A nanobody against a YbjN domain-containing protein

The surface this nanobody covers is a set of beta strands and adjoining loops on a YbjN domain-containing protein from Rhodobacterales, where hydrophobic side chains lie among charged ones. All structures here are predicted, and every binding outcome is computed from them rather than measured.

Target sequence: MFLKWSLLALLVSAPAFAQEMTPKAEYSPQMVALEAALDRQGTVDRGWRAHGEPVLYGALSAVTHIVHYRAYFEDCAAQTDCQRVDFLAKYDAASYTKDPDRLELFMAEHPGARVAYHVSEPVMIVQMSASLDPALSKKDIRQIVTSWSALLYDVNNDLYLPNITSN

Starting nanobody: QVQLVESGGGLVQAGGSLRLSCAASGIIFSSYDMAWYRQDPGKQRALVARISIFDDIKYDDSVKGRFTISRDNAKNTVHLQMNSLKPEDTAVYYCNAHNVFSGRDYWGQGTQVTVSS

Modelled complex:
């Protein structure tokens, strides 16, 4: 059970949730290094999913506004020692270009990224995945964060409708 | 090969509880919105609960406060905790996996839930 006293009190109003939750995941050295690198680029806070899987809630400045994102740790041994991170940012779809030629060009320039419009919500999703292999150095981890920051900058520079001089 | 396998259905008296589980294989679970749908005879499948890749949750109004959806990415499972069951909850329940990047859907075979008065 990952719930604290206050969280348990709040969840009592949603009765019968199974108490199957485990303690918060312990961060590996790579996860700690990633968190530290993200914190140097903006703000980052630890969070947990319902079953104790770790997530970072982050924010950083990208061109004209603050972008909020999540870093989901994946492939975790017993919810510790996670081997991959998936970065995800969610945007108001109405503010970003839907021009397929511009999107194709953007993704060709960012081959590790995925951009999609959600089928049932008015959102655009941007994702980047990265390995957290134990052999990675702190410098390698900082490069992951630099790549994520650069991607978010380019989303707002190249896809955000107010920043595009011709659509 | 993608597979979704539901379990946990069955017969239960009104006021009781069931926990549905969906085990997914052959997918990268973190790229999928996961959902439970129900189907009544002669009708199209209807959304019961959805949990997005961002852990945003939507419930059909008829189940809010009684059902809880959750996902366990480490085990590639999604669950539906069904409490305070009513006879009108009787249906075949299907697990759905929706790839948010490709738009492709996968479906389980369904599990019967029967709630007797």
């Amino acid at each position: 059970m990952f719930l604290k006293w206050s969280l348990l009190a709040l969840l009592v109003s949603a009765p019968a949730f199974a108490q199957e939750m485990t303690p918060k995941a312990e961060y590996s050295p790579q996860m700690v290094a990633l968190e530290a690198a993200l914190d140097r680029q903006g703000t980052v806070d630890r969070g947990w999913r319902a079953h104790g899987e770790p997530v970072l809630y982050g924010a950083l400045s990208a061109v004209t506004h603050i972008v909020h994102y999540r870093a989901y740790f994946e492939d975790c041994a017993a919810q510790t020692d996670c081997q991959r991170v998936d970065f995800l940012a969610k945007y108001d779809a109405a503010s970003y270009t839907k021009d397929p030629d511009r999107l194709e060009l953007f993704m060709a320039e960012h081959p590790g990224a995925r951009v999609a419009y959600h089928v049932s919500e008015p959102v655009m999703i941007v994702q980047m995945s990265a390995s957290l292999d134990p052999a990675l150095s702190k410098k390698d981890i900082r490069q992951i964060v630099t790549s994520w920051s650069a991607l978010l900058y380019d989303v707002n520079n190249d896809l955000y409708l107010p920043n595009i001089t011709s659509n | 090969q993608v597979q979704l396998v539901e379990s946990g259905g069955g017969l239960v008296q009104a006021g009781g509880s069931l926990r549905l589980s969906c085990a997914a294989s052959g997918i990268i679970f973190s790229s999928y919105d996961m959902a439970w749908y129900r189907q009544d005879p002669g009708k199209q499948r209807a959304l019961v609960a959805r949990i997005s890749i961002f852990d945003d949750i939507k419930y059909d109004d008829s189940v809010k406060g009684r059902f809880t959806i959750s996902r366990d990415n480490a085990k590639n499972t999604v669950h539906l905790q069904m409490n305070s069951l009513k006879p009108e909850d009787t249906a075949v329940y299907y697990c759905n996996a929706h790839n948010v990047f490709s738009g492709r859907d996968y479906w389980g075979q369904g599990t019967q839930v029967t709630v007797s008065s």

Residues are numbered sequentially along each chain, with no antibody numbering scheme. All mutations are in the nanobody, and each mutant is made from the best design so far, the parent sequence.

Mutant 1. R50->D reverses the charge of a CDR2 residue that only grazes target S120. Set against the parent sequence, this mutant is predicted to bind far more weakly. It has no reliable docked position, and so slight a contact cannot explain that. The arginine may support the nanobody's own loops, or an acid may be unwelcome near target E121.

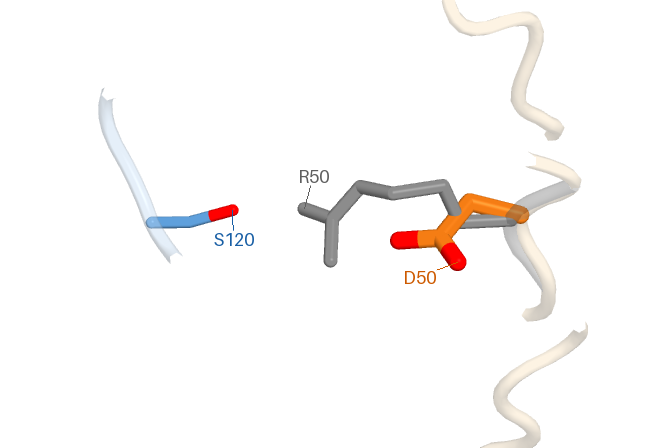
R50->D laid onto the parent's pose near target S120, with the old side chain in gray, the new one in orange and target residues in blue. Only one of the repeated predictions is pictured each time, with dashes for its possible hydrogen bonds; the text counts only contacts that most of the models share.

Mutant 2. D33->N swaps acid for amide at a CDR1 position that hydrogen-bonds to target H118. The prediction is severely impaired binding, and the nanobody can no longer be placed with confidence. Asparagine is almost the same size and can also form hydrogen bonds, so the charge, or a pair of acceptor oxygens, is probably what this site needs.

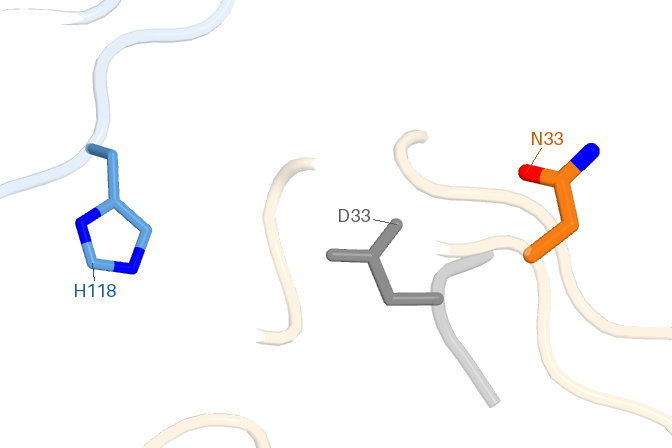
D33->N, shown with target H118.

Mutant 3. S52->D + F101->W changes a CDR2 serine with no persistent target contact and a CDR3 phenylalanine that lies against target R114, A116, I125 and Q127. One would expect this mutant to bind more tightly, and it becomes the parent sequence. D52 forms a salt bridge with target K90, while W101 keeps the old ring's contacts and extends to target L88 and V115. Elsewhere, nanobody D33 now rests against target H118, and the backbone hydrogen bond with the target shifts from nanobody N73 and target E53 to nanobody R71 and target H51. Nanobody S30 loses its hydrogen bond to target D86, and V100 loosens from target I125. Both the added charge pair and the broader ring are plausible sources of the gain, and this mutant cannot separate them.

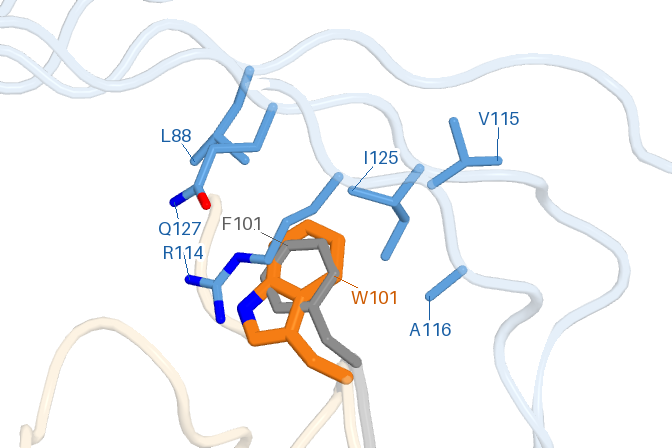
F101->W, shown with target L88, R114, V115, A116, I125 and Q127.

Mutant 4. S31->Y puts a large aromatic residue in CDR1, where the serine now only brushes target R114. In silico it looks like a wash, so the parent sequence stays. The tyrosine both hydrogen-bonds to R114 and lies against it. Those added contacts may be offset by the cost of holding a bulky side chain in place.

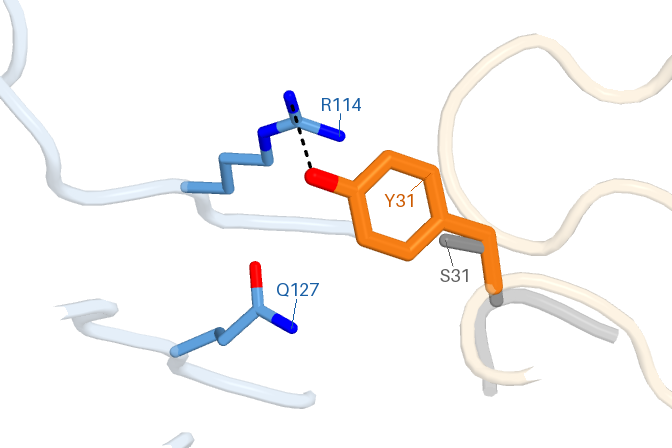
S31->Y, shown with target R114 and Q127.

Mutant 5. R50->Y + D56->M replaces two charged CDR2 residues: R50 lightly touches target S120 and E121, and D56 forms salt bridges with target R70 and K90. With these mutations, predicted affinity drops steeply, and no dependable complex emerges. Methionine cannot pair with the basic residues, which is an obvious suspect. However, replacing R50 was enough on its own in mutant 1, so the loss cannot be pinned on position 56.

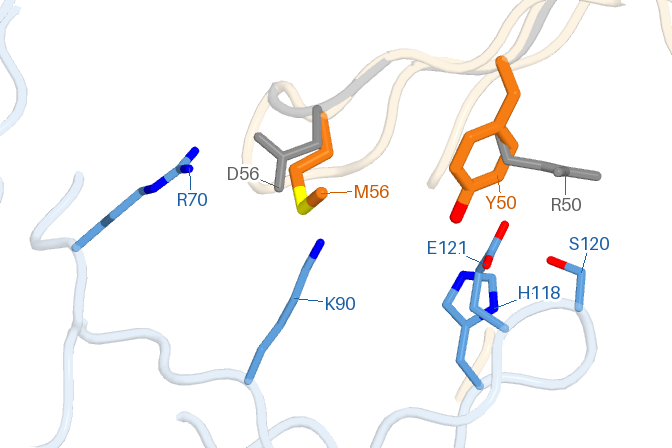
R50->Y + D56->M laid onto the parent's pose, with target R70, K90, H118, S120 and E121.

Mutant 6. S31->N returns to the serine that skims target R114, this time with a small amide. The mutation is predicted to enhance affinity and is carried forward. N31 hydrogen-bonds to R114, as an amide oxygen readily does with a guanidinium group. Tyrosine also made a hydrogen bond here without any gain, so the advantage probably lies in making it with a compact side chain.

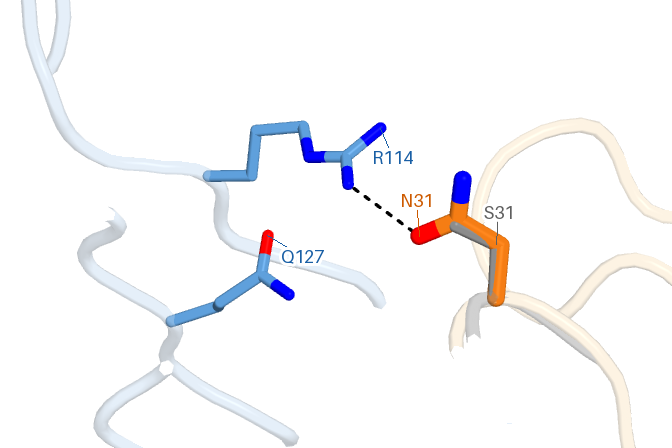
S31->N, shown with target R114 and Q127.

Mutant 7. N31->V + W101->F alters the asparagine bonded to target R114 and the tryptophan that spans target L88, R114, V115, A116, I125 and Q127. Compared with the parent sequence, its modelled binding is inferior. V31 makes only glancing contact with target R114 and Q127, and F101 no longer reaches L88 or V115. Nanobody S30 regains its hydrogen bond to target D86, evidently without making up the difference. Either mutation, or both, could be responsible.

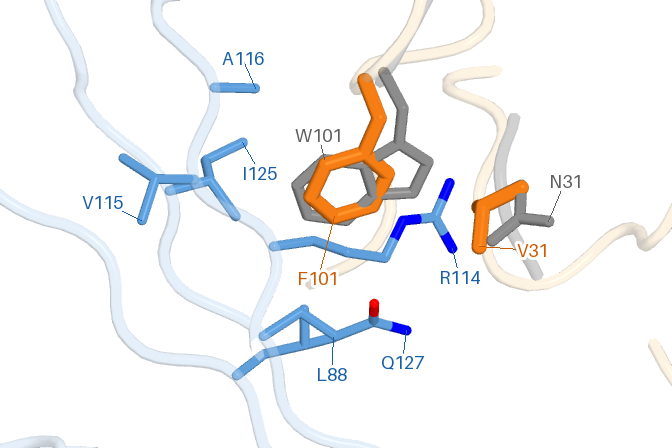
N31->V + W101->F, shown with target L88, R114, V115, A116, I125 and Q127.

Mutant 8. W101->L puts an aliphatic side chain in place of the indole lying across target L88, R114 to A116, I125 and Q127. The calculation gives greatly impaired binding, with no trustworthy pose. Hydrophobicity alone seems insufficient here. Both tryptophan and phenylalanine support a docked complex, which suggests that this patch needs a broad, flat ring.

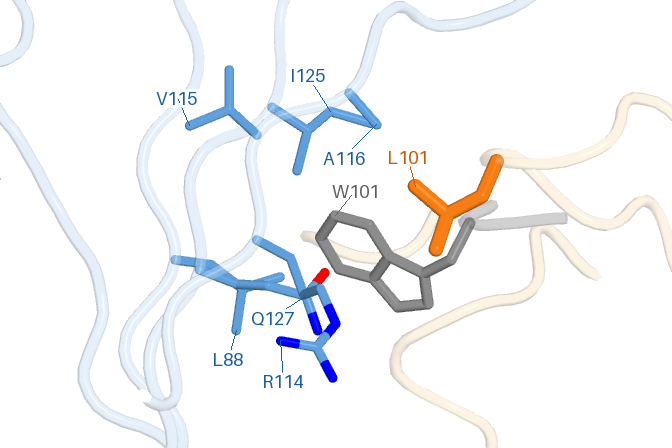
W101->L, shown with target L88, R114, V115, A116, I125 and Q127.

Mutant 9. F54->V shrinks a CDR2 residue that sits against target R70, L88, A89, K90 and I125 and makes backbone hydrogen bonds with target R70 and Y72. One would expect this mutant to bind much more weakly, and its position on the target becomes uncertain. The ring probably fills the space between the hydrophobic residues and the aliphatic stems of R70 and K90. Valine is too short for that, and its branching may also disturb the loop that presents the hydrogen bonds.

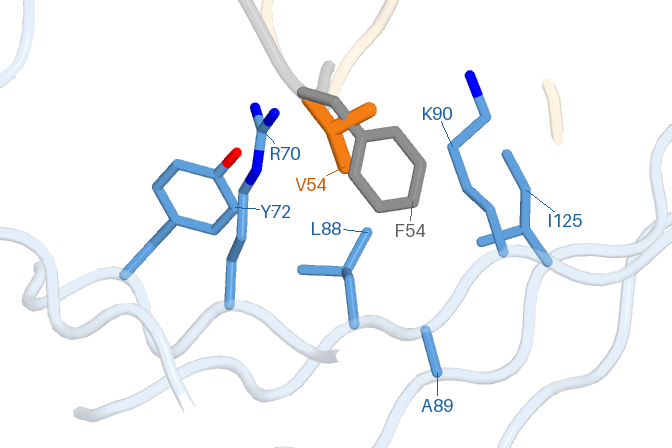
F54->V, shown with target R70, Y72, L88, A89, K90 and I125.

Mutant 10. V100->I adds one carbon to a CDR3 residue in marginal contact with target A116, H118 and I125. In silico it looks like a downgrade. I100 does settle against I125, but its neighbor W101 loses its packing on both I125 and target L88. The extra bulk seems to nudge the tryptophan aside, trading valuable contacts for a lesser one.

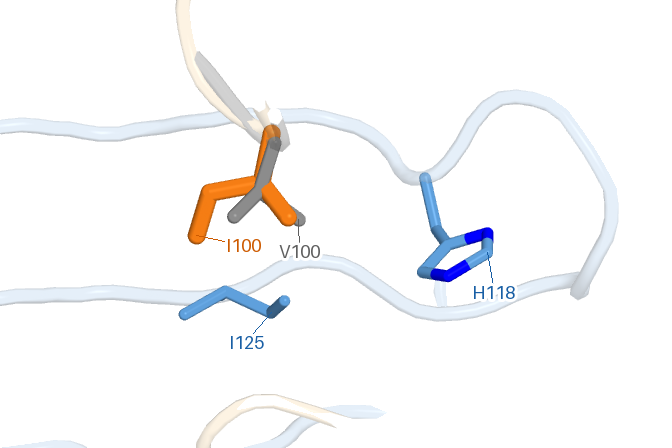
V100->I, shown with target H118 and I125.

Mutant 11. N31->G removes the side chain that hydrogen-bonds to target R114. With this mutation, predicted affinity decreases. Glycine makes no lasting contact with the target, although nanobody I53 picks up target I125. The loss supports a role for the asparagine's hydrogen bond, and added flexibility in CDR1 may contribute too.

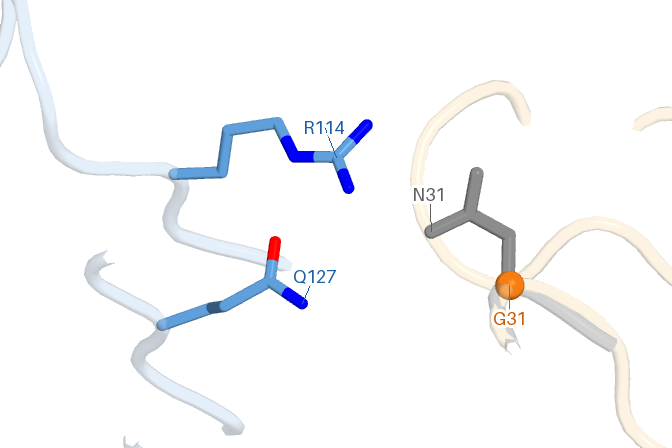
N31->G, shown with target R114 and Q127.

Mutant 12. W101->N places a small polar residue where the tryptophan covers target L88, R114 to A116, I125 and Q127. It is predicted to reduce affinity sharply, and no convincing complex forms. An amide could in principle bond to R114 or Q127, but it cannot cover the nonpolar surface beside them. As with leucine, the missing aromatic face is the likely cause.

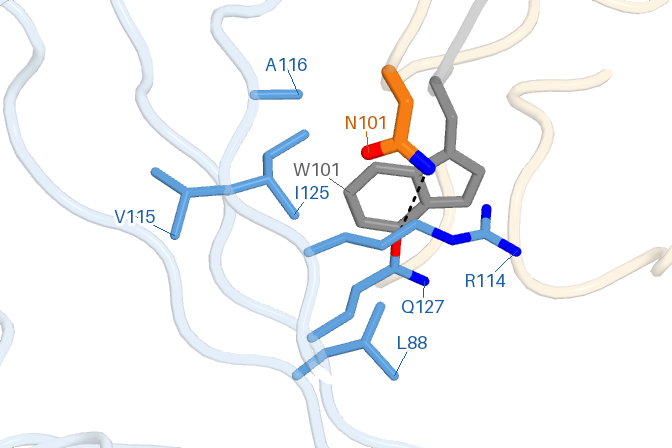
W101->N, shown with target L88, R114, V115, A116, I125 and Q127.

Mutant 13. I53->V + W101->F trims two residues that both touch target L88, the CDR2 isoleucine and the tryptophan, which also covers R114 to A116, I125 and Q127. Set against the parent sequence, this mutant is computed to bind less well. V53 keeps its contact with L88, whereas F101 again gives up L88 and V115. Nanobody S30 and N31 gain hydrogen bonds to target D86 and Q127, respectively, and V100 closes onto target I125, but these do not compensate. The smaller ring is common to this mutant and mutant 7, making it the likelier cause, though it is not tested alone.

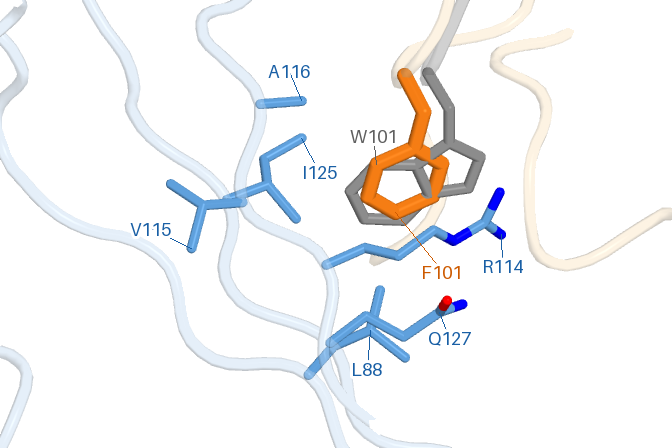
W101->F, shown with target L88, R114, V115, A116, I125 and Q127.

Mutant 14. H98->L replaces a CDR3 histidine that rests on V119, in a loop of the target. The prediction is improved binding, and this mutant becomes the parent sequence. L98 keeps the contact with V119, and a nonpolar side chain is plausibly the better partner for a valine. The wider interface also adjusts: nanobody R50 forms a salt bridge with target E121, and nanobody I53 and V100 both pack against target I125. Part of the gain may therefore come from better seating of the loops.

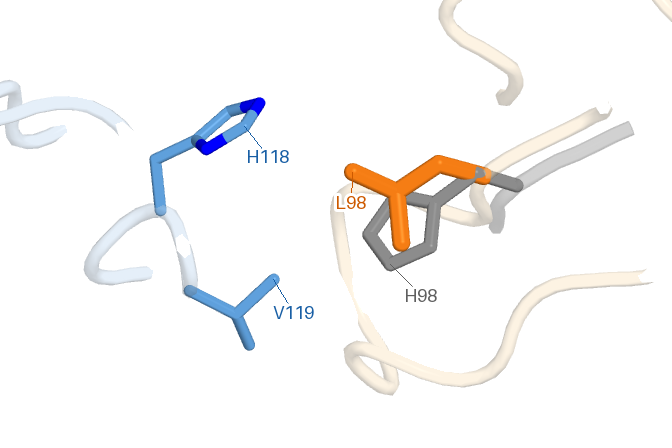
H98->L, shown with target H118 and V119.

Mutant 15. I28->T makes a CDR1 residue more polar at a position with no consistent target contact. One would expect this mutant to bind about as tightly as the parent sequence, which is retained. The threonine does not engage the target either, so the position appears to contribute little to the interface.

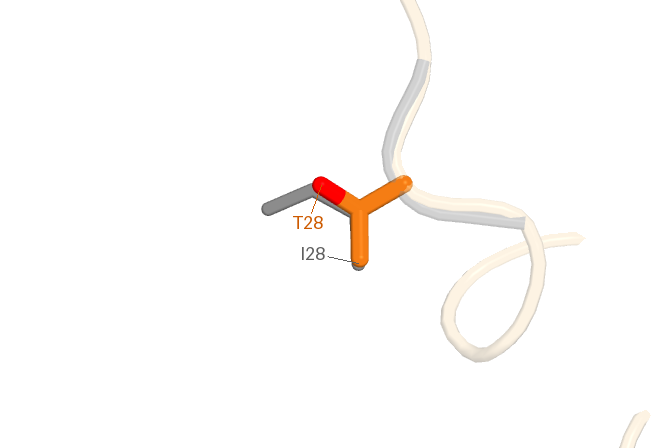
I28->T, with no target residue close enough to be drawn.

The best design overall is mutant 14, which carries S31->N + S52->D + H98->L + F101->W. It is predicted to bind far better than the starting nanobody, and its interface is modelled with confidence.

Final nanobody: QVQLVESGGGLVQAGGSLRLSCAASGIIFSNYDMAWYRQDPGKQRALVARIDIFDDIKYDDSVKGRFTISRDNAKNTVHLQMNSLKPEDTAVYYCNALNVWSGRDYWGQGTQVTVSS

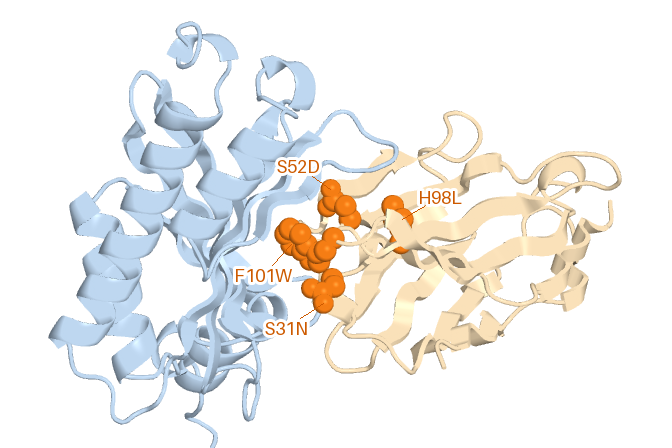
The whole final complex, with the target in pale blue, the nanobody in pale orange and the side chains that differ from the start as orange spheres.

For this target, the predictions favor two aromatic anchors on the strands around its L88 and I125. These are phenylalanine at nanobody position 54 and a large ring, preferably tryptophan, at 101. Aliphatic residues complete the packing, with nanobody I53 on target L88 and I125, L98 on target V119, and V100 small enough to leave the tryptophan undisturbed.

Around that core, they favor complementary polar groups. Nanobody D33 pairs with target H118, and a compact amide at 31 bonds to target R114. The CDR2 acids D52, D55 and D56 meet the target's basic R49, R70 and K90, while nanobody R50 and K58 meet target E121, although several of these pairs are not tested individually. The changes to avoid are losing either aromatic ring, neutralizing D33, replacing R50 with an acid, enlarging V100 and stripping the polar side chain from position 31.